Engineer: The target is an alpha/beta hydrolase from Gammaproteobacteria, possibly just one domain: YPQQKTFDVQKRAYDYTPTPSAEFQAQGKYKYGGADQFIAFLNNELKPEIAKQFPINSQQQSLYGHSFGGLFVLYHFFQKPTAFQRYFAASPSLWFDQGMLFGELEQWQSQKQTVFAMLMTTGGT

The starting design is a 67-residue minibinder: QRDRFDWVGLLYELDDPDGRRRALLVFVNPDPDGRYRVVAVIIDRPPDESDEDIFRRAEAAARRLLQ

Folding the sequences together gives this model.
């Protein structure tokens, strides 16, 4: 479908982002702010279903995402840091809402945290 | 632009009784008609392979399943 790319971007922008400031949402091309529902889905519905179906090691869980998905990974980490043991944010969209997550990232980096493998890459075009 | 896989992925180590090292990768993407699309892939998990490389291999496998 010709409009599938536009819809995918819109839905990803919603599900992967925290609620922005009113100013950012008013100027934004997409609807944002669905990340808390997506966090709840992952932790309350998907992870329990995975544990039922597969012999997982619950102490070896990692979360990955790229671009807006990378932003989501960072947001999930700041909300529920112990839900996964490793977080990989590839080229995270730190420009979102004038860098709303940047301060939390700097604070985390200044602390001697034991959360392993917070890997961030600068994704070029 | 090239071959980006804009999914969120969960990686699990599998506790296999036969001693095989395997990983389960679960990719999640927004579904325009539903809540979320979920694709699960099981791959070999060499102990020396980095998590970044495993995610890369799993993305390639999931992309083939979705085409």
């Amino acid at each position: 479908y010709p409009q599938q790319k536009t819809f995918d971007v819109q839905k990803r922008a919603y599900d992967y982002t925290p609620t922005p400031s009113a100013e950012f949402q008013a100027q934004g091309k997409y609807k944002y702010g669905g990340a808390d529902q997506f966090i709840a889905f992952l932790n309350n519905e998907l992870k329990p279903e995975i544990a039922k179906q597969f012999p997982i090691n619950s102490q070896q869980q990692s979360l990955y995402g790229h671009s807006f998905g990378g932003l989501f990974v960072l947001y999930h980490f700041f909300q529920k840091p112990t839900a996964f043991q490793r977080y990989f944010a590839a080229s995270p969209s730190l420009w979102f809402d004038q860098g709303m997550l940047f301060g939390e990232l700097e604070q985390w980096q200044s602390q001697k945290q034991t959360v392993f493998a917070m890997l961030m890459t600068t994704g070029g075009t | 632009q090239r071959d980006r896989f804009d999914w969120v992925g969960l990686l699990y180590e599998l506790d296999d009784p036969d001693g095989r090292r395997r990983a389960l990768l679960v990719f999640v993407n927004p579904d325009p008609d539903g809540r979320y699309r979920v694709v699960a892939v099981i791959i070999d998990r060499p102990p020396d392979e980095s998590d970044e490389d495993i995610f890369r291999r799993a993305e390639a496998a999931a992309r083939r399943l979705l085409q």

Where does it sit?

Analyst: All structures and binding effects here are computed, not measured. The binder's first strand pairs with the target strand carrying Ser62 and Tyr64. Side chains from the binder's sheet cover target Phe38, Leu46 and Ile50, while its helix lies against target Tyr64, Arg86 and Phe88.

Engineer: With that as the baseline, what's the binding outcome of L10I, E13K and L24D?

Analyst: A large predicted reduction. In the baseline, binder Leu10 nestles among target Leu46, Leu63 and Phe84, binder Glu13 makes backbone bonds to target Asn57 and Gln60, and binder Leu24 rests on target Phe54. This design cannot be placed reliably, so its contacts are unknown. A charge beside that phenylalanine may be costly, but no swap is isolated.

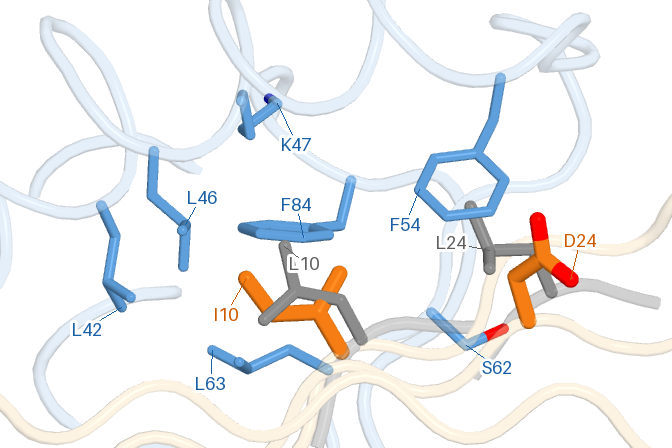
L10I and L24D near target Leu46, Phe54, Leu63 and Phe84, with old side chains gray, new ones orange and target residues blue. These views use one predicted model apiece and draw its polar contacts as dashes; the text goes by what most predictions agree on, which may be fewer bonds.

Engineer: Do W7L, D31E and F55W strengthen the binder's hold?

Analyst: No, predicted binding stays roughly where it was. Binder positions 7, on the first strand, and 31, in a loop, only graze the target before and after. On the binder's helix, Trp55 covers target Tyr64 and Phe88 as phenylalanine does, so one aromatic seems to substitute for another.

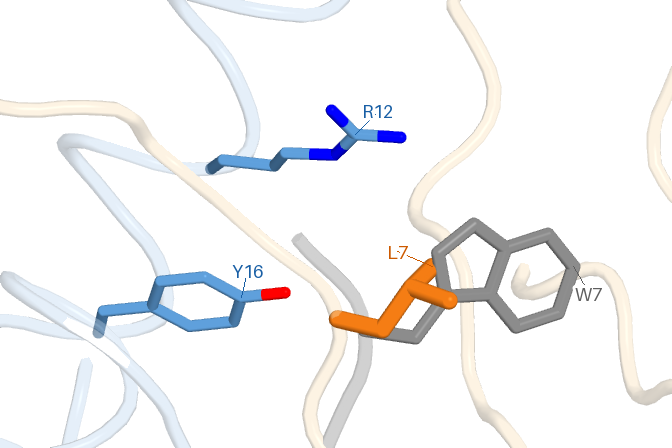
W7L with target Arg12 and Tyr16.

Engineer: I need a binder at least as good as the baseline. Does G9D with L11I and F55Y clear that bar?

Analyst: No, it is predicted to fall short. Both strand positions keep their backbone bonds, but binder Asp9 now presses on target Tyr64, and binder Ile11 stops packing against target Ser62. Binder Tyr55 loses target Phe88. Crowding a charge into a glycine's space could hurt, as could either lost contact.

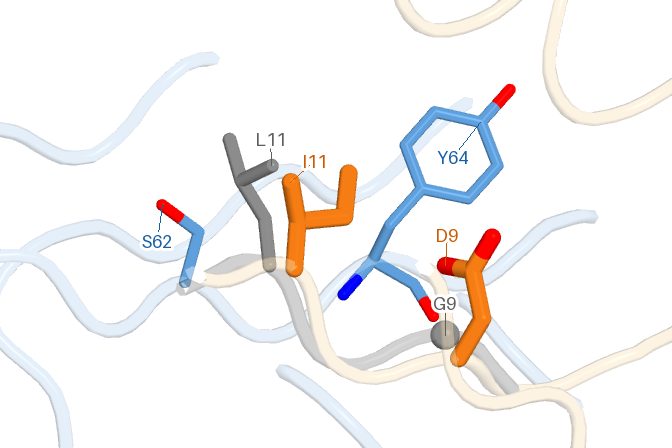
L11I and G9D with target Ser62 and Tyr64.

Engineer: What does V38I do to binding?

Analyst: No meaningful shift is predicted. This third-strand residue moves from target Leu46 to Phe41, apparently an even trade of hydrophobic contacts.

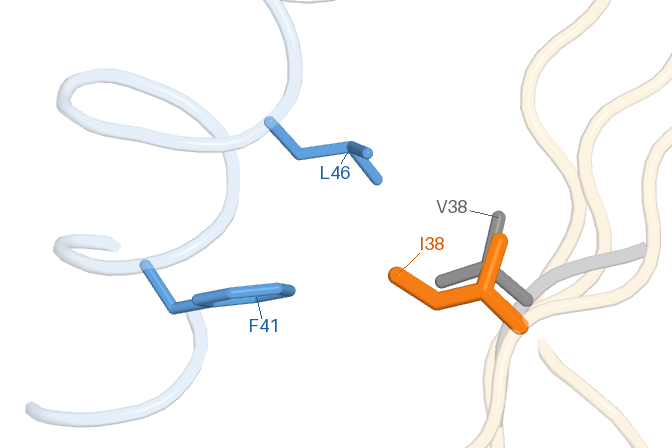
V38I with target Phe41 and Leu46.

Engineer: Does E13D tighten the hold?

Analyst: No, modelled binding is about the same. At the end of the binder's first strand, the shorter Asp13 keeps the backbone bond to target Asn57. It loses the one to target Gln60 but still leans on that residue.

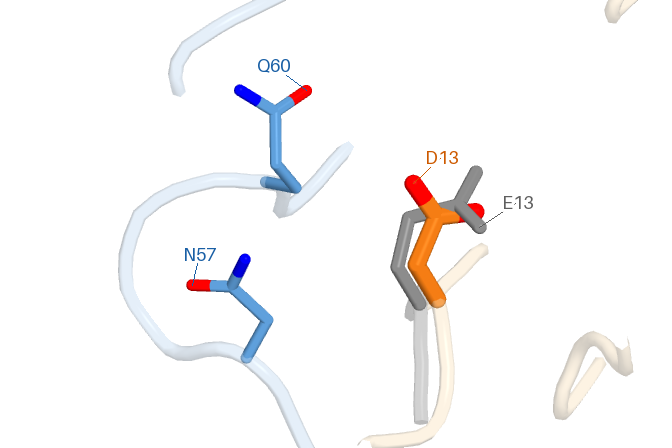
E13D with target Asn57 and Gln60.

Engineer: Is F55K at least as good as the baseline?

Analyst: Yes, it matches it in the predictions, though ties aren't carried forward. Binder Lys55 gives up target Phe88 but still reaches Tyr64, which binder Leu11 now touches too. Lysine's long carbon chain may partly replace the ring.

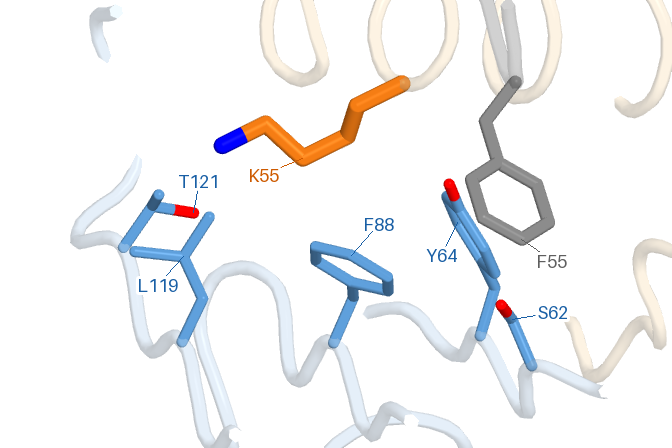
F55K with target Tyr64 and Phe88.

Engineer: What's the outcome of Y12R?

Analyst: Little change in predicted binding, but the pose is different. On the first strand, binder Tyr12 lies against target Ile50, Ile56 and Gln61, whereas Arg12 merely brushes target Asp8 and Gln10. The tie therefore doesn't show that arginine suits the original pocket.

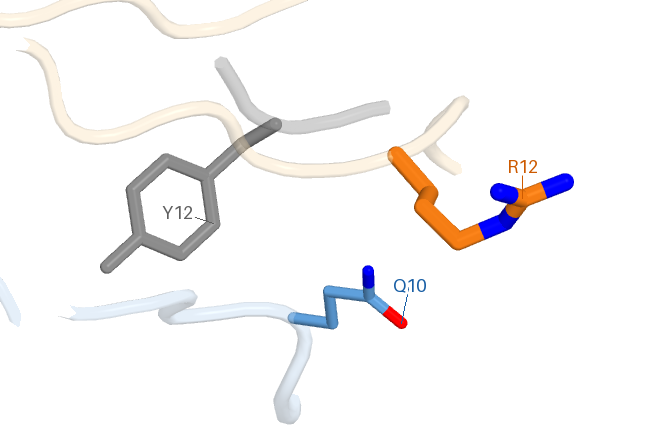
Y12R near target Gln10, with the old binder laid onto the new pose.

Engineer: Do E13H, L14R and D51L strengthen binding?

Analyst: No, it is predicted to get much weaker. Binder His13 hydrogen-bonds to target Gln60 but loses the backbone pairing, and binder Arg14, in the following loop, loses leucine's contact with target Ile56. On the binder's helix, Leu51 cannot form aspartate's salt bridge to target Arg86. Binder Asp15 also loses its backbone bond to target Pro55, suggesting that this end of the pairing frays.

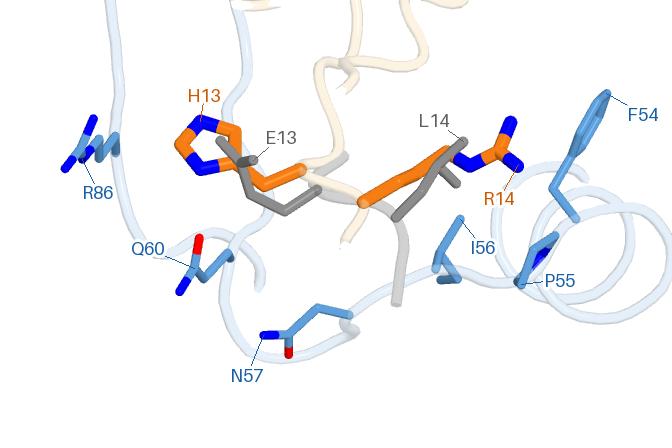
E13H and L14R with target Pro55, Ile56, Asn57 and Gln60.

Engineer: Does the design with L14V, V28N and Y36V measure up to the baseline?

Analyst: No, its predicted binding falls far short. Binder Val14 keeps target Pro55 but no longer reaches Ile56. Binder Val36, in a loop, keeps target Phe41 but loses Phe38, which now faces a polar Asn28 on the binder's second strand. Together, the swaps probably leave hydrophobic surface poorly covered.

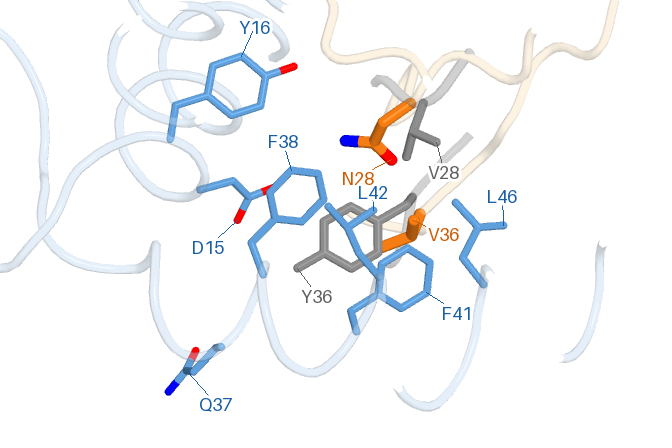
V28N and Y36V with target Phe38 and Phe41.

Engineer: What's the binding outcome of R4D, Y12F and F55L?

Analyst: A predicted improvement, and this becomes the baseline. Binder Phe12 loses tyrosine's hydrogen bond to target Gln61, keeps its packing and adds target Lys47. In the binder's opening loop, Arg4 skims target His66, while Asp4 has no lasting contact. Binder Leu55 loses target Tyr64 and only grazes Phe88. A plain ring may suit the largely hydrophobic pocket around position 12, but the three swaps can't be separated here.

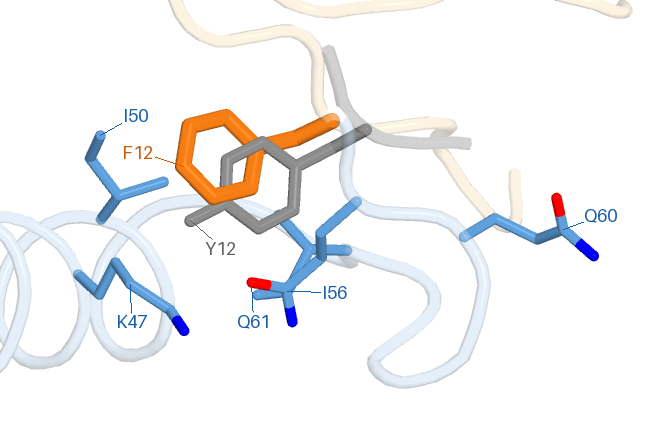
Y12F with target Lys47, Ile50, Ile56 and Gln61.

Engineer: Do D4S, F12Y and R35S improve the hold?

Analyst: No, computed binding gets weaker. Binder Tyr12 regains the hydrogen bond to target Gln61 but loses Lys47, and Ser35, in a binder loop, cannot replace arginine's salt bridge to target Glu45. Binder position 4 still has no stable partner. Either lost contact might matter.

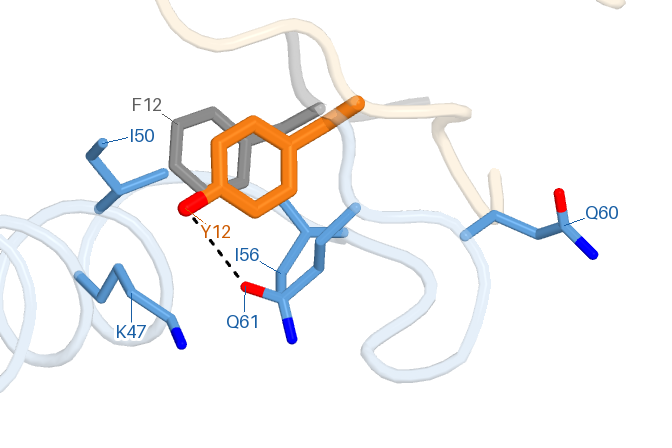
F12Y with target Lys47, Ile50, Ile56 and Gln61.

Engineer: Does W7T at least equal the baseline?

Analyst: No, it is expected to bind less well. In this baseline, binder Trp7 spreads over target Tyr64, Gly65 and His66. Threonine keeps the backbone bond to His66 but packs only against Tyr64, so lost coverage is a plausible cause. The earlier tie involving leucine comes from a baseline where tryptophan hardly touches the target.

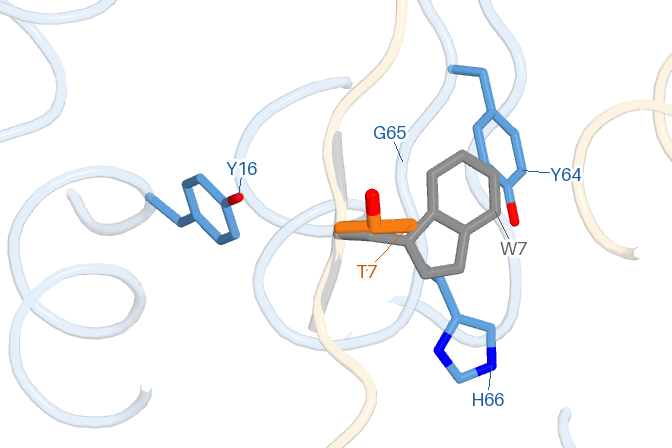
W7T with target Tyr64, Gly65 and His66.

Engineer: What comes of F12Y, Y36K and D51G?

Analyst: A reduction in predicted binding. Binder Tyr12 again loses target Lys47, and binder Gly51 loses the salt bridge to target Arg86; glycine also tends to destabilize helices. Binder Lys36 still lies on target Phe38 and Phe41 and forms a salt bridge with target Asp15, but its own effect is hidden in the combination.

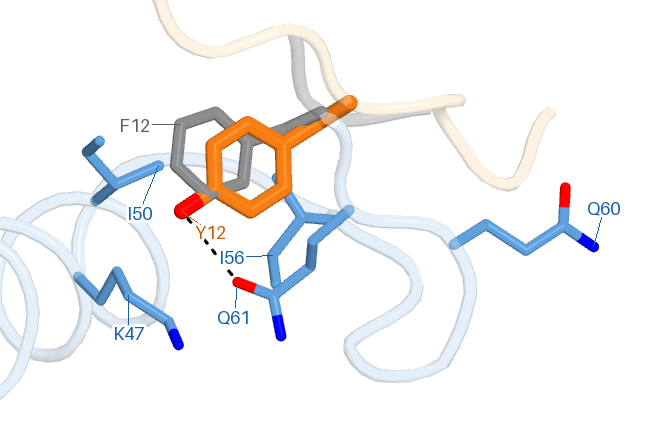
F12Y beside target Lys47, Ile50, Ile56 and Gln61.

Engineer: Does L55F strengthen the binder's hold?

Analyst: Yes, predicted binding strengthens, and this becomes the baseline. Where leucine only skims the surface, binder Phe55 settles against target Tyr64, Phe88 and Ala90. Reaching Tyr64 may be what counts, since tryptophan and lysine both do so in designs that tie. Tyrosine reaches it too, but two other swaps cloud that result. The earlier gain probably comes despite F55L.

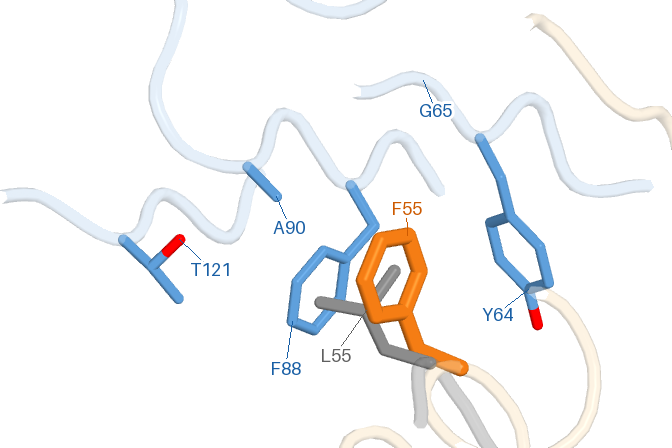
L55F with target Tyr64, Phe88 and Ala90.

Engineer: Does D51E clear the bar this baseline sets?

Analyst: No, it is predicted to fall far short. Binder Glu51 keeps the salt bridge to target Arg86 and adds a hydrogen bond to target Ser62, so local contacts don't explain the drop. Farther off, binder Phe5 and Asp6 lose hydrogen bonds to target His66, Ser67 and Phe68. The longer side chain may shift how the binder sits.

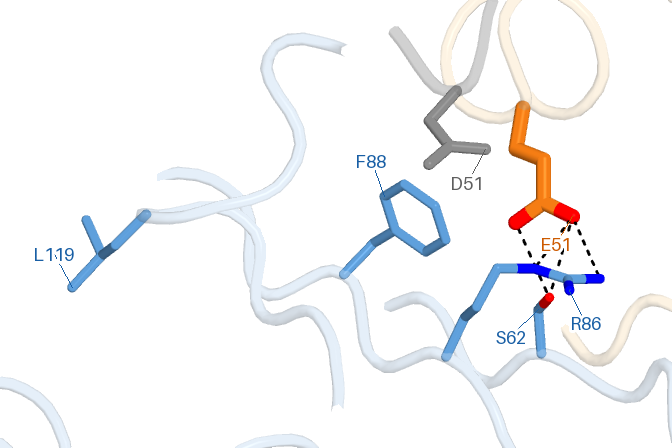
D51E with target Ser62, Arg86 and Phe88.

Engineer: What's the outcome of V8I, L11I and F12M?

Analyst: Weaker modelled binding. On the binder's first strand, Ile8 keeps valine's contacts with target Tyr16, Phe38, Gly69 and Phe72, and binder Ile11 also keeps its partners. Binder Met12 holds target Ile50 and Ile56 but loses Lys47 and Gln61. A flexible chain may fill that pocket less well than a ring, though the isoleucines could contribute.

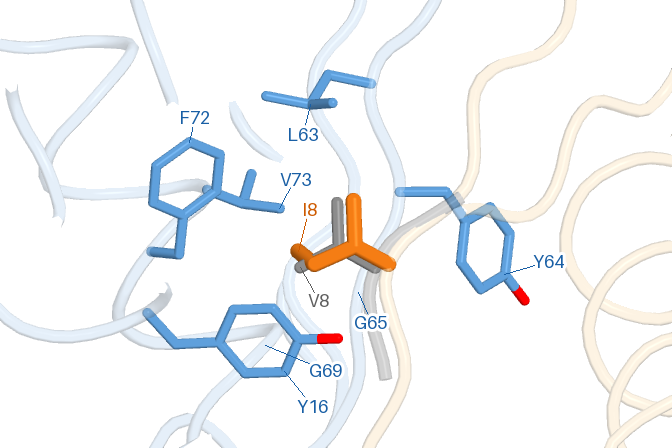
V8I with target Tyr16, Gly69 and Phe72.

Engineer: Does V38W make binding stronger?

Analyst: No, it is predicted to stay about level. Binder Trp38 keeps target Leu46 and adds Ile50, but binder Val26 loses that same isoleucine, and binder Arg35 loses its salt bridge. The extra bulk seems mainly to redistribute contacts.

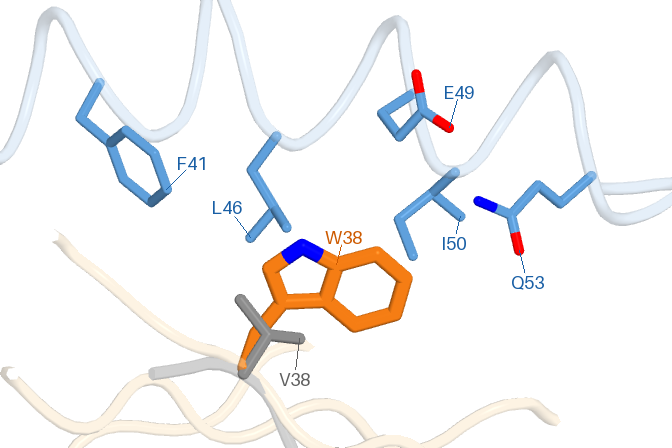
V38W with target Leu46 and Ile50.

Engineer: Is E52Y as good as the baseline?

Analyst: Yes, it is a predicted match. On the binder's helix, Glu52 only brushes target Phe88 and Leu119, and tyrosine finds no consistent partner, so little seems to be at stake.

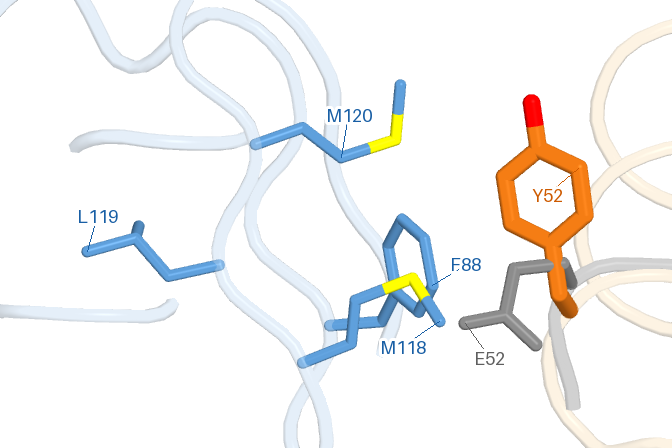
E52Y with target Phe88 and Leu119.

Engineer: Which design comes out best overall?

Analyst: The one carrying R4D and Y12F, with binder Phe55 restored: QRDDFDWVGLLFELDDPDGRRRALLVFVNPDPDGRYRVVAVIIDRPPDESDEDIFRRAEAAARRLLQ

Its predicted binding is far better than the start's, and its modelled interface is confident. Neither swap appears alone, so the gain belongs to the pair.

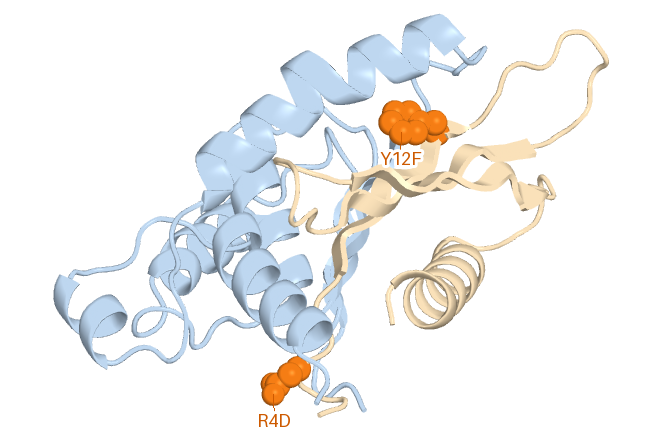
The final complex, with the target pale blue, the binder pale orange and the R4D and Y12F side chains as orange spheres.

Engineer: So what does this target want from a binder?

Analyst: The predictions favor a strand that pairs its backbone with target His66, Tyr64, Ser62, Gln60 and Asn57. Along it, the best binder has a broad Trp7, a tiny Gly9, aliphatic Val8, Leu10 and Leu11, and a nonpolar Phe12 ring against target Ile50 and Ile56. Binder Leu14, Leu24, Val28 and Tyr36 cover neighboring hydrophobic surface, though their support comes from combined swaps. On the binder's helix, the predictions favor Phe55 over leucine, and the short Asp51 opposite target Arg86. Binder positions 38 and 52 tolerate the swaps tried.

They argue against threonine at binder position 7 and glutamate at 51. With less certainty, they also disfavor charges at binder positions 9, 14 and 24, smaller or more polar cover for target Phe38, and swaps that remove the salt bridge to target Arg86.